# Shaping a minibinder for ribosomal protein uL5

The target is uL5, a protein of the large ribosomal subunit, here from a Parcubacteria group bacterium.

Target sequence: MTTSLISEKYNKAVPVLMKKFGIDNRMAVPRVTKVTINVGIGKMLGQKGVDEDKIIGAISEDLARICGQKPEVRYAKKDIANFKLRQGAPSGLRVTLRGRRMNDFIGRFVNVDLPRTRDFKGIKLSSVDKDGNLNIGIPEQIIFPEVSPDSIRLIFGFSITIGTSSGNRDEAIELFRLLGFPFEKSEL

The starting binder has 68 residues and three helices: DELDKKKSVEEKAQFLFDQLKEIDEEGEEEEVEDAYLDFMDAVEENYPDQYDEIQKELIKLMKEYGNQ

This is the structural model for those sequences.
Amino acid sequence: MTTSLISEKYNKAVPVLMKKFGIDNRMAVPRVTKVTINVGIGKMLGQKGVDEDKIIGAISEDLARICGQKPEVRYAKKDIANFKLRQGAPSGLRVTLRGRRMNDFIGRFVNVDLPRTRDFKGIKLSSVDKDGNLNIGIPEQIIFPEVSPDSIRLIFGFSITIGTSSGNRDEAIELFRLLGFPFEKSEL
Amino acid sequence: DELDKKKSVEEKAQFLFDQLKEIDEEGEEEEVEDAYLDFMDAVEENYPDQYDEIQKELIKLMKEYGNQ
């Protein structure tokens, strides 16, 4: 049933990565390990007159459509200057994608969602950190075709973090390229 | 006992690694990736609280094997 597109690309990437980085066995080749999506909502909830449950519900609905998985609410870990609003208050929403659901999301993200972004110039190489994880900011959720234009109630941004098993930035960049992630044409 | 808990995670990862090793030695490259995904999906279903720990240990074993 269901070798995903990303699984097929990874299988084709393995010998390329082995040759380029001198890896002798496919079991040691870096792989994507999880995808984490985060929405910060503290600013939205700090405004007067807002309905906390309505905001969380609206964002949760859109994230579930984008990710294929219901988000969880994140809560503040630390009090602010005033104890009334603090530890235990909602601060964000998070989705963690693993395994085949992760691969399915990556396939849609790279092959459907990113190509439909009109002014997308590519992912900056600086978005891959020294540990080999890729960090992408999405300014508005409405660029995703999964979001219904008829039911958009608010616009929010979110971050995507794609973790890898690599501790080497160069390996991770090549892995992401071979999986189809579009990097910005820099000076190279 | 923390040692018993770590041993349990390590024992689960070792079991999964041993299965992947057999597939690697006898099968096609695509079979290894499919098996890995099946195993990690099963870990998510049956041991969701240990997923990250088991994955980390499994990948460690896979890297050690690949770098022999």
């Amino acid at each position: 049933m269901t070798t995903s597109l990303i699984s097929e690309k990874y299988n084709k990437a393995v010998p390329v990565l082995m040759k380029k980085f001198g890896i002798d066995n496919r079991m040691a080749v870096p792989r994507v390990t999880k995808v984490t999506i985060n929405v910060g909502i503290g600013k939205m909830l700090g405004q007067k007159g807002v309905d906390e449950d309505k905001i969380i519900g609206a964002i949760s609905e859109d994230l579930a459509r984008i990710c294929g998985q219901k988000p969880e609410v994140r809560y503040a870990k630390k009090d602010i200057a005033n104890f009334k609003l603090r530890q235990g208050a909602p601060s964000g929403l998070r989705v963690t994608l693993r395994g085949r659901r992760m691969n399915d999301f990556i396939g849609r993200f790279v092959n459907v969602d990113l190509p439909r972004t009109r002014d997308f110039k590519g992912i900056k190489l600086s978005s891959v950190d020294k540990d080999g994880n890729l960090n992408i900011g999405i300014p508005e959720q409405i660029i995703f075709p999964e979001v219904s234009p008829d039911s958009i109630r608010l616009i929010f941004g979110f971050s995507i973090t794609i973790g890898t098993s690599s501790g080497n930035r160069d390996e991770a960049i090549e892995l992401f390229r071979l999986l189809g992630f579009p990097f910005e044409k820099s000076e190279l | 006992d923390e040692l018993d808990k770590k041993k349990s995670v390590e024992e689960k990862a070792q079991f999964l690694f041993d299965q992947l090793k057999e597939i690697d030695e006898e099968g096609e490259e695509e079979e290894v990736e499919d098996a890995y995904l099946d195993f990690m999906d099963a870990v998510e279903e049956n041991y969701p609280d240990q997923y990250d720990e088991i994955q980390k240990e499994l990948i460690k074993l896979m890297k050690e094997y690949g770098n022999q």

The site on the target includes helical residues such as Tyr10, Arg26, Met27 and Arg100, strand residues Thr33 and Lys34, and loop residues Asn25, Arg31, Arg98 and Ser165. All structures and effects described here are computed, with no experiment to confirm them. Each variant is built on and compared with the reference, the best design up to that point.

## Variant 1

Asp24 to Tyr with Asp38 to Asn is expected to improve binding. In the binder's first helix, Asp24 rested against target Met27; the larger Tyr24 lies against target Asn25 and Arg26 and hydrogen bonds to Asn25. In the second helix, Asn38 trades a salt bridge with target Arg100 for a hydrogen bond. The ring's added reach may explain the gain, though neither substitution is tested alone. Both enter the reference.

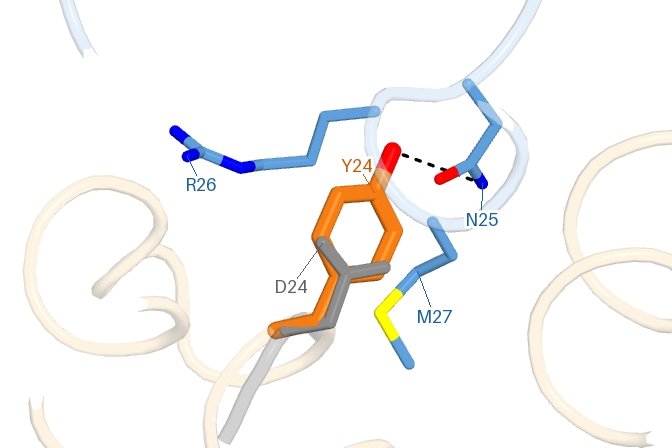
Asp24 to Tyr near target Asn25, Arg26 and Met27, with the old side chain gray, the new one orange and the target's residues blue. Only one of the repeated predictions is pictured each time, with dashes for its possible hydrogen bonds; only those that persist from model to model count as bonds in the text.

## Variant 2

The model says Glu29 to Tyr with Leu37 to Trp greatly weakens the interface. Tyr29 keeps a backbone hydrogen bond to target Arg26 and adds packing. Leu37 sat against target Gly99 and Arg100, and Trp37 also reaches target Met102 and Asn103. Extra contact evidently isn't enough: the indole may be too bulky, or losing a negative charge near an arginine may hurt. The reference stays.

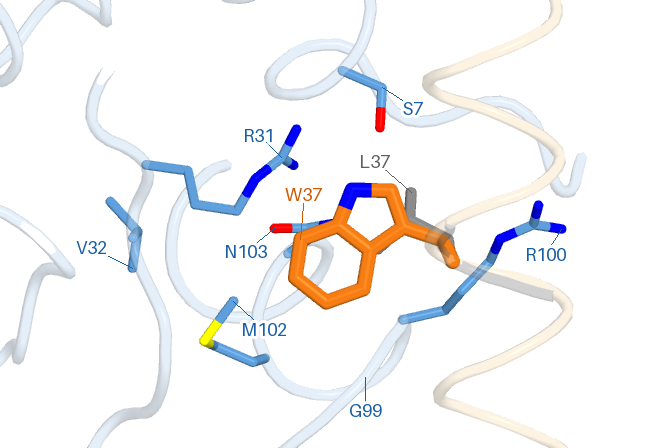
Leu37 to Trp beside target Gly99, Arg100, Met102 and Asn103.

## Variant 3

Tyr36 to Phe with Gln55 to Glu reduces predicted binding. Phe36 still leans on target Arg31. In the third helix, Glu55 touches target Thr33 but loses the hydrogen bond to its backbone, plausibly because a carboxylate lacks glutamine's donor group. Binder Asp52 also loses its salt bridge with target Lys34. Neither substitution is kept.

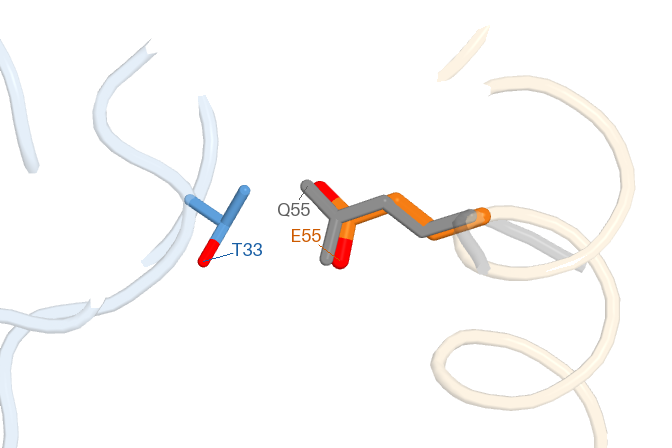
Gln55 to Glu next to target Thr33.

## Variant 4

Modeling suggests that with Glu33 to Asn and Met62 to Val, the binder loses much of its affinity. Glu33 lay against target Tyr10 and paired with target Arg31, while Met62 touched target Met27. Both replacements are shorter, and Asn is uncharged, but no reliable pose emerges to show which matters. The pair is dropped.

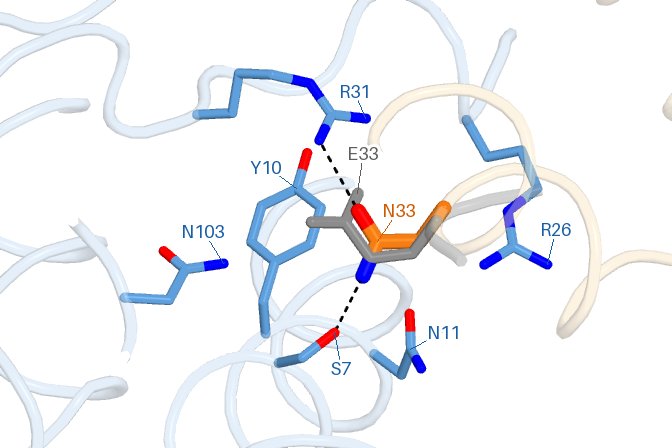
Glu33 to Asn, with target Tyr10, Asn11, Arg26 and Arg31.

## Variant 5

Tyr24 to Met, Ala35 to Ser, Gln55 to Glu and Ile59 to Asp are expected to weaken binding sharply. The model cannot place this binder with confidence. Ala35 had no stable contact, but the others remove hydrogen bonding groups facing target Asn25 and Thr33 and put a charge where Ile59 met target Arg31 and Ser165. The reference stands.

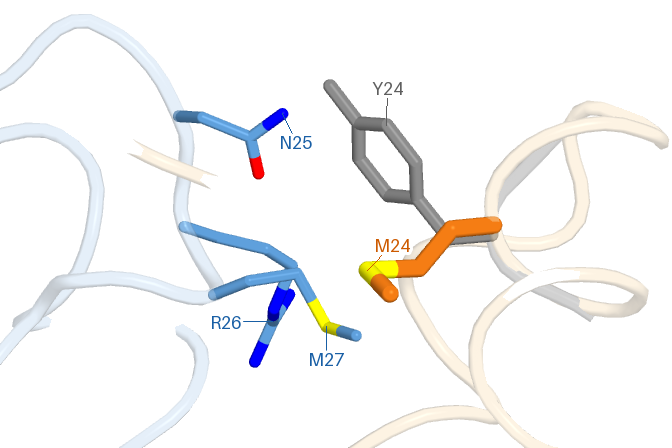
Tyr24 to Met, overlaid on the earlier pose, near target Asn25, Arg26 and Met27.

## Variant 6

The model says Lys6 to Tyr with Glu44 to Asp strengthens the interface. Position 6, in a binder loop, has no lasting target contact either way, and both acids at 44 only graze target Arg98. The contacts don't explain the gain. This becomes the reference.

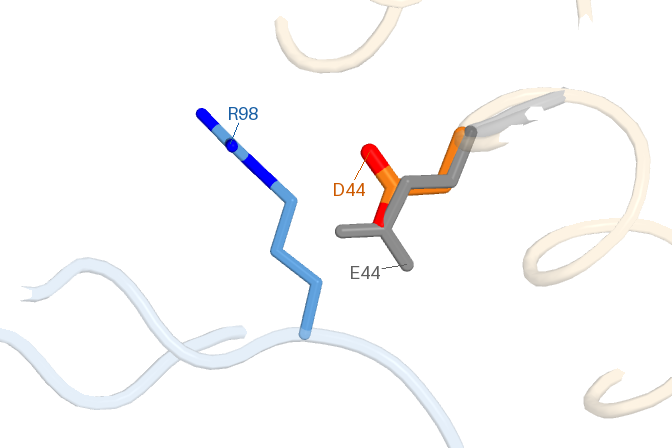
Glu44 to Asp near target Arg98.

## Variant 7

Glu33 to Lys with Tyr36 to His strongly reduces predicted binding and leaves no dependable pose. Both original residues met target Arg31. Lysine puts a positive charge where the arginine had an acidic partner, which probably repels it, and histidine offers a smaller ring. Both are discarded.

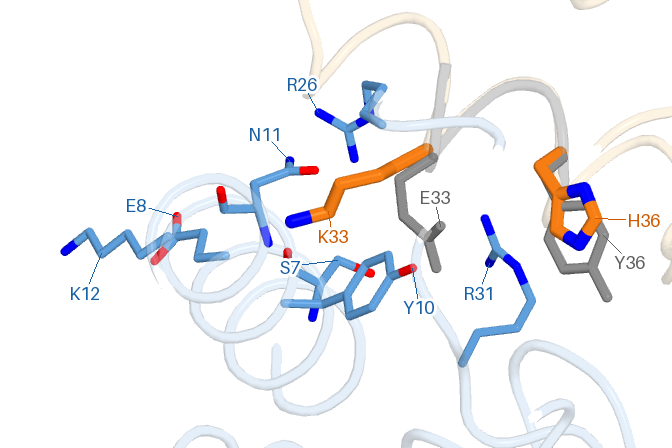
Glu33 to Lys and Tyr36 to His, overlaid on the earlier pose, with target Tyr10, Arg26 and Arg31.

## Variant 8

Modeling suggests that with Val9 to Pro and Phe17 to Ile, the binder retains its affinity. Position 9 makes no regular contact with the target. Ile17 only brushes target Met27, where Phe17 packed, so that contact seems dispensable. The reference is unchanged.

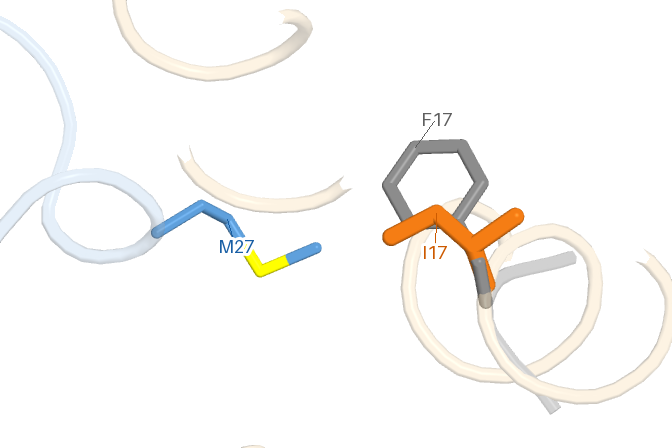
Phe17 to Ile beside target Met27.

## Variant 9

Val9 to Pro with Asp44 to Glu is expected to leave binding about as it is. Pro9 again stays out of the interface. The longer Glu44 settles against target Arg98, while binder Tyr65 loses touch with target Asn25. Neither substitution is adopted here.

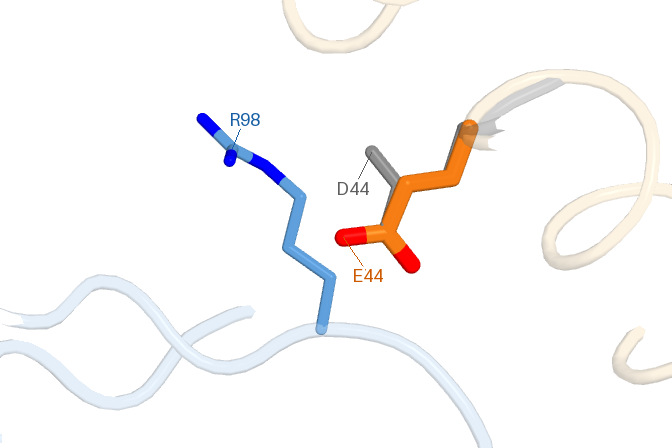
Asp44 to Glu near target Arg98.

## Variant 10

The model says Glu26 to Ser with Asp44 to Glu leaves the interface essentially intact. Binder position 26 has no consistent contact, and Glu44 again reaches target Arg98. Restoring glutamate seems to cost nothing, hinting that Tyr6 mattered more in variant 6. The reference holds.

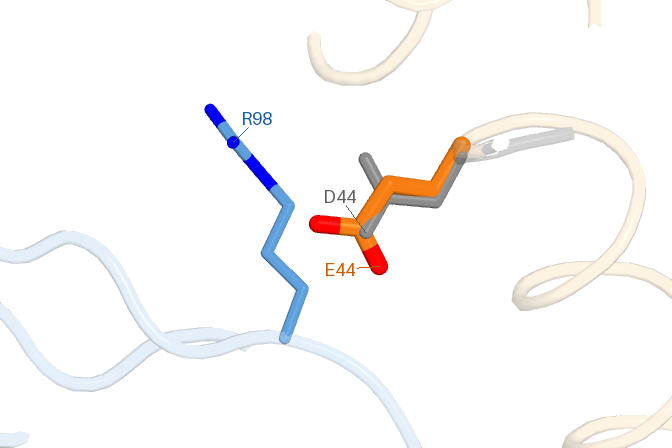
Asp44 to Glu, shown with target Arg98.

## Variant 11

Asp1 to Asn, Val9 to Pro, Glu28 to Lys and Asp44 to Glu together boost predicted binding. Only Glu44 engages the target, lying against Arg98 and now forming a salt bridge with Arg101. Since Pro9 and Glu44 together were neutral in variant 9, the loop substitutions at 1 and 28 appear to contribute indirectly. All four join the reference.

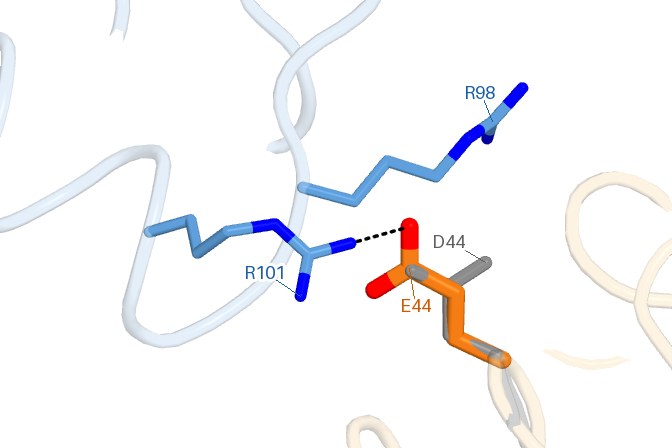
Asp44 to Glu with target Arg98 and Arg101.

## Variant 12

Modeling suggests that with Glu44 to Tyr, Asp52 to Gln, Gln55 to Thr and Met62 to Ile, affinity falls steeply. No trustworthy pose remains. The variant removes the acids paired with target Arg101 and Arg98, and puts branched side chains opposite target Thr33 and Met27. Any of these could contribute, and none is kept.

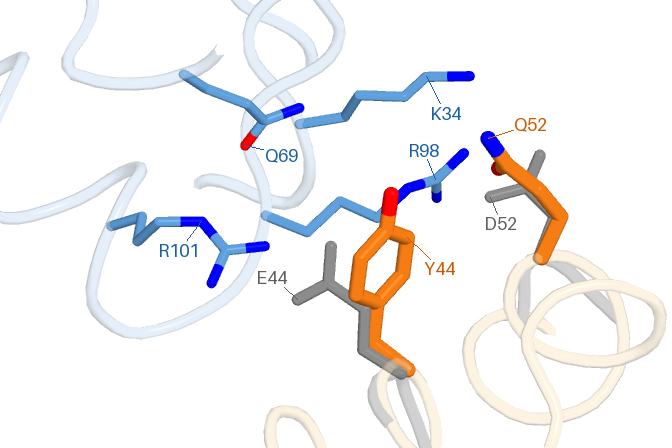
Glu44 to Tyr and Asp52 to Gln, overlaid on the earlier pose, with target Lys34, Arg98 and Arg101.

## Variant 13

Met62 to Leu with Gly66 to Leu is expected to weaken binding severely. Leu62 still touches target Met27 and gains a backbone hydrogen bond to target Asn25. Gly66 skimmed target Asn25, Met27 and Ala28, but Leu66 holds no contact, and binder Phe17 and Tyr24 lose their packing. A side chain at 66 may disturb this close approach. The reference stays.

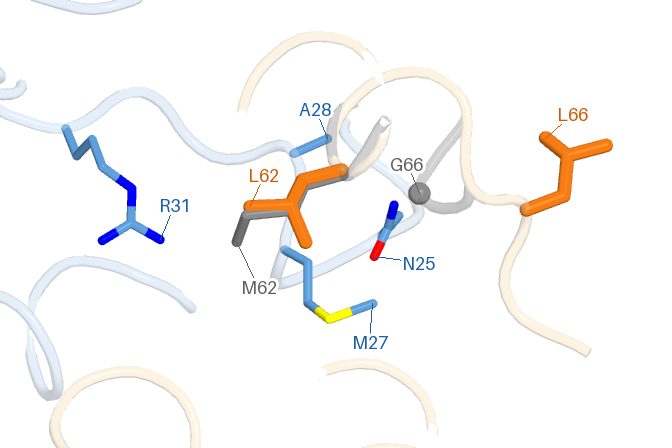
Met62 to Leu and Gly66 to Leu near target Asn25, Met27, Ala28 and Arg31.

## Variant 14

The model says Phe17 to Leu, Tyr24 to Gln, Met62 to Leu and Asn67 to Ser leave the interface about as strong. Leu17 and Ser67 drop out of contact, but Gln24 preserves the hydrogen bond to target Asn25, and both Gln24 and Leu62 touch target Met27. Leu62 is tolerated here, pointing to Leu66 as the likelier problem in variant 13. Nothing is carried forward.

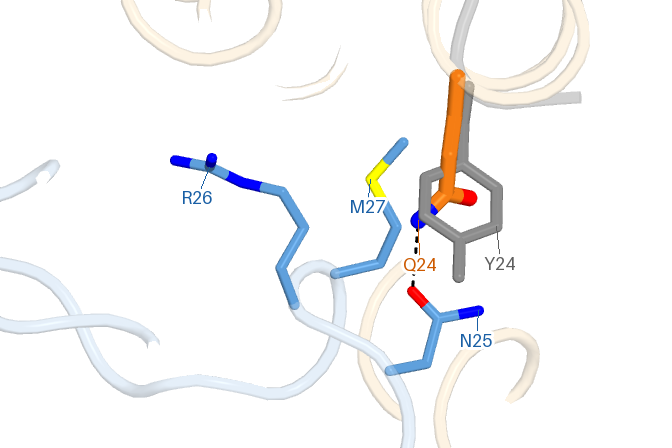
Tyr24 to Gln beside target Asn25, Arg26 and Met27.

## Variant 15

Phe17 to Lys, Glu33 to Ser, Asn38 to His and Gly66 to Ala greatly reduce predicted binding, and the pose becomes uncertain. The variant removes the acid facing target Arg31, replaces the amide that met target Met1 and Arg100, and brings charge and bulk toward target Met27. These effects can't be separated, and the reference stands.

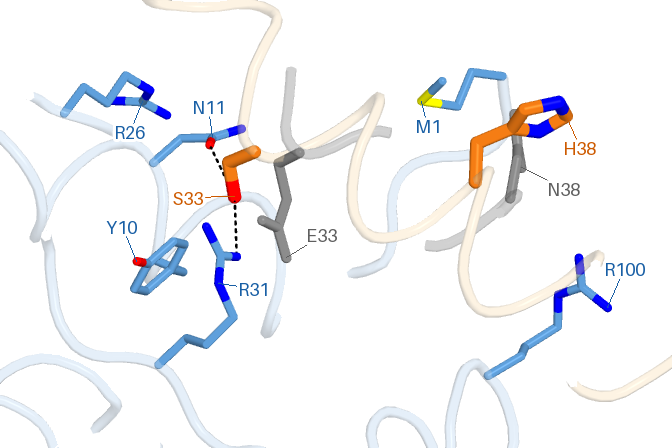
Glu33 to Ser and Asn38 to His, with target Met1, Tyr10, Arg31 and Arg100.

## Variant 16

Modeling suggests that with Lys21 to Glu and Tyr65 to Arg, the binder loses affinity. Position 21 hardly reaches target Met27 either way. Arg65 keeps tyrosine's contact with target Met27 but not with target Asn25, against which binder Tyr24 also stops packing. A flat ring may cover this patch better than a flexible cation. Both are dropped.

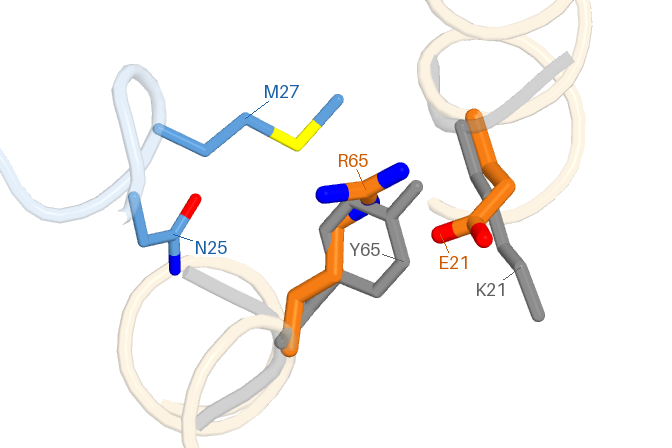
Tyr65 to Arg and Lys21 to Glu near target Asn25 and Met27.

## Variant 17

Tyr24 to Leu, Tyr36 to Ile, Leu37 to Thr and Ile59 to Val are expected to weaken binding. Leu24 cannot keep the hydrogen bond to target Asn25, and Ile36 scarcely reaches target Arg31. Thr37 and Val59 retain their contacts, and Thr37 adds a hydrogen bond to target Asn103, apparently too little to compensate. The reference is unchanged.

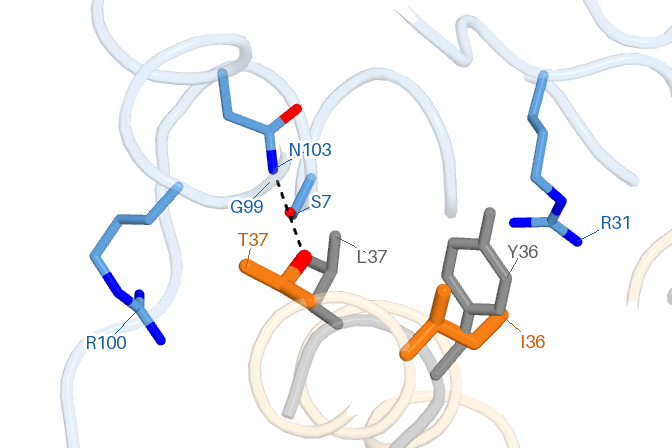
Leu37 to Thr and Tyr36 to Ile, with target Arg31, Gly99, Arg100 and Asn103.

## Variant 18

The model says Glu33 to Gln with Met62 to Phe weakens the interface drastically. Gln33 still rests on target Tyr10, but the salt bridge with target Arg31 becomes a hydrogen bond. Phe62 stays on target Met27, while binder Lys63 loses its packing with target Ser165. The missing charge is a likely cause, though the bulkier ring may share the blame. Neither is kept.

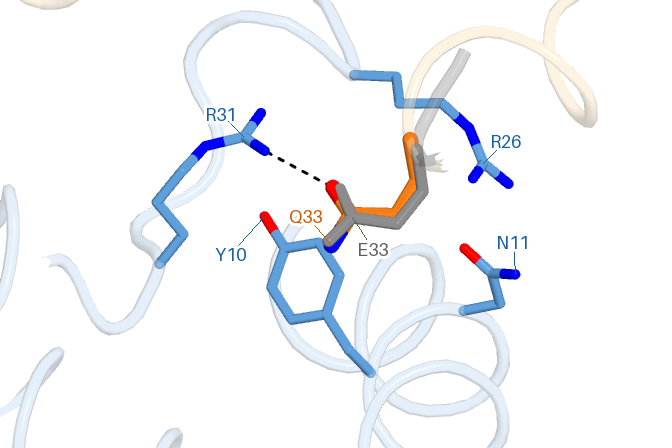
Glu33 to Gln with target Tyr10, Asn11, Arg26 and Arg31.

## What this target wants

Variant 11 is the best design overall, with a confidently modeled interface and far better predicted binding than the start. It carries Asn1, Tyr6, Pro9, Tyr24, Lys28 and Asn38, with position 44 back at glutamate.

Final sequence: NELDKYKSPEEKAQFLFDQLKEIYEEGKEEEVEDAYLNFMDAVEENYPDQYDEIQKELIKLMKEYGNQ

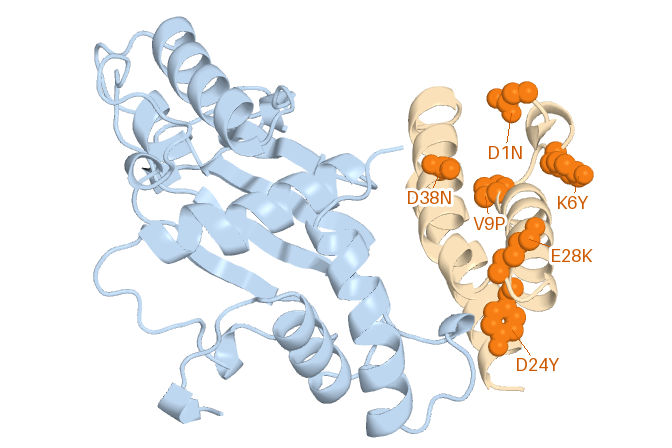
The final complex, with the target pale blue, the binder pale orange and side chains that differ from the start as orange spheres.

The predictions favor acids facing the target's arginines: binder Glu33 at Arg31, Asp34 and Asp41 at Arg100, Glu44 at Arg101 and Asp52 at Arg98. Every variant replacing Glu33 fares far worse, although each carries other substitutions. Neutral Asn suffices at 38.

They also favor hydrogen bonding side chains, with binder Tyr or Gln at 24 for target Asn25 and Gln55 for the backbone of target Thr33. For packing, the preferred binder residues are Tyr36 against target Arg31, Leu37 against Gly99 and Arg100, and Tyr65 with Met or Leu at 62 against Met27. Binder position 17 is more forgiving.

On the evidence of these combined substitutions, the things to avoid in the binder are losing the charge at 33, an acid at 55, tryptophan at 37, valine, isoleucine or phenylalanine at 62, and anything larger than glycine at 66.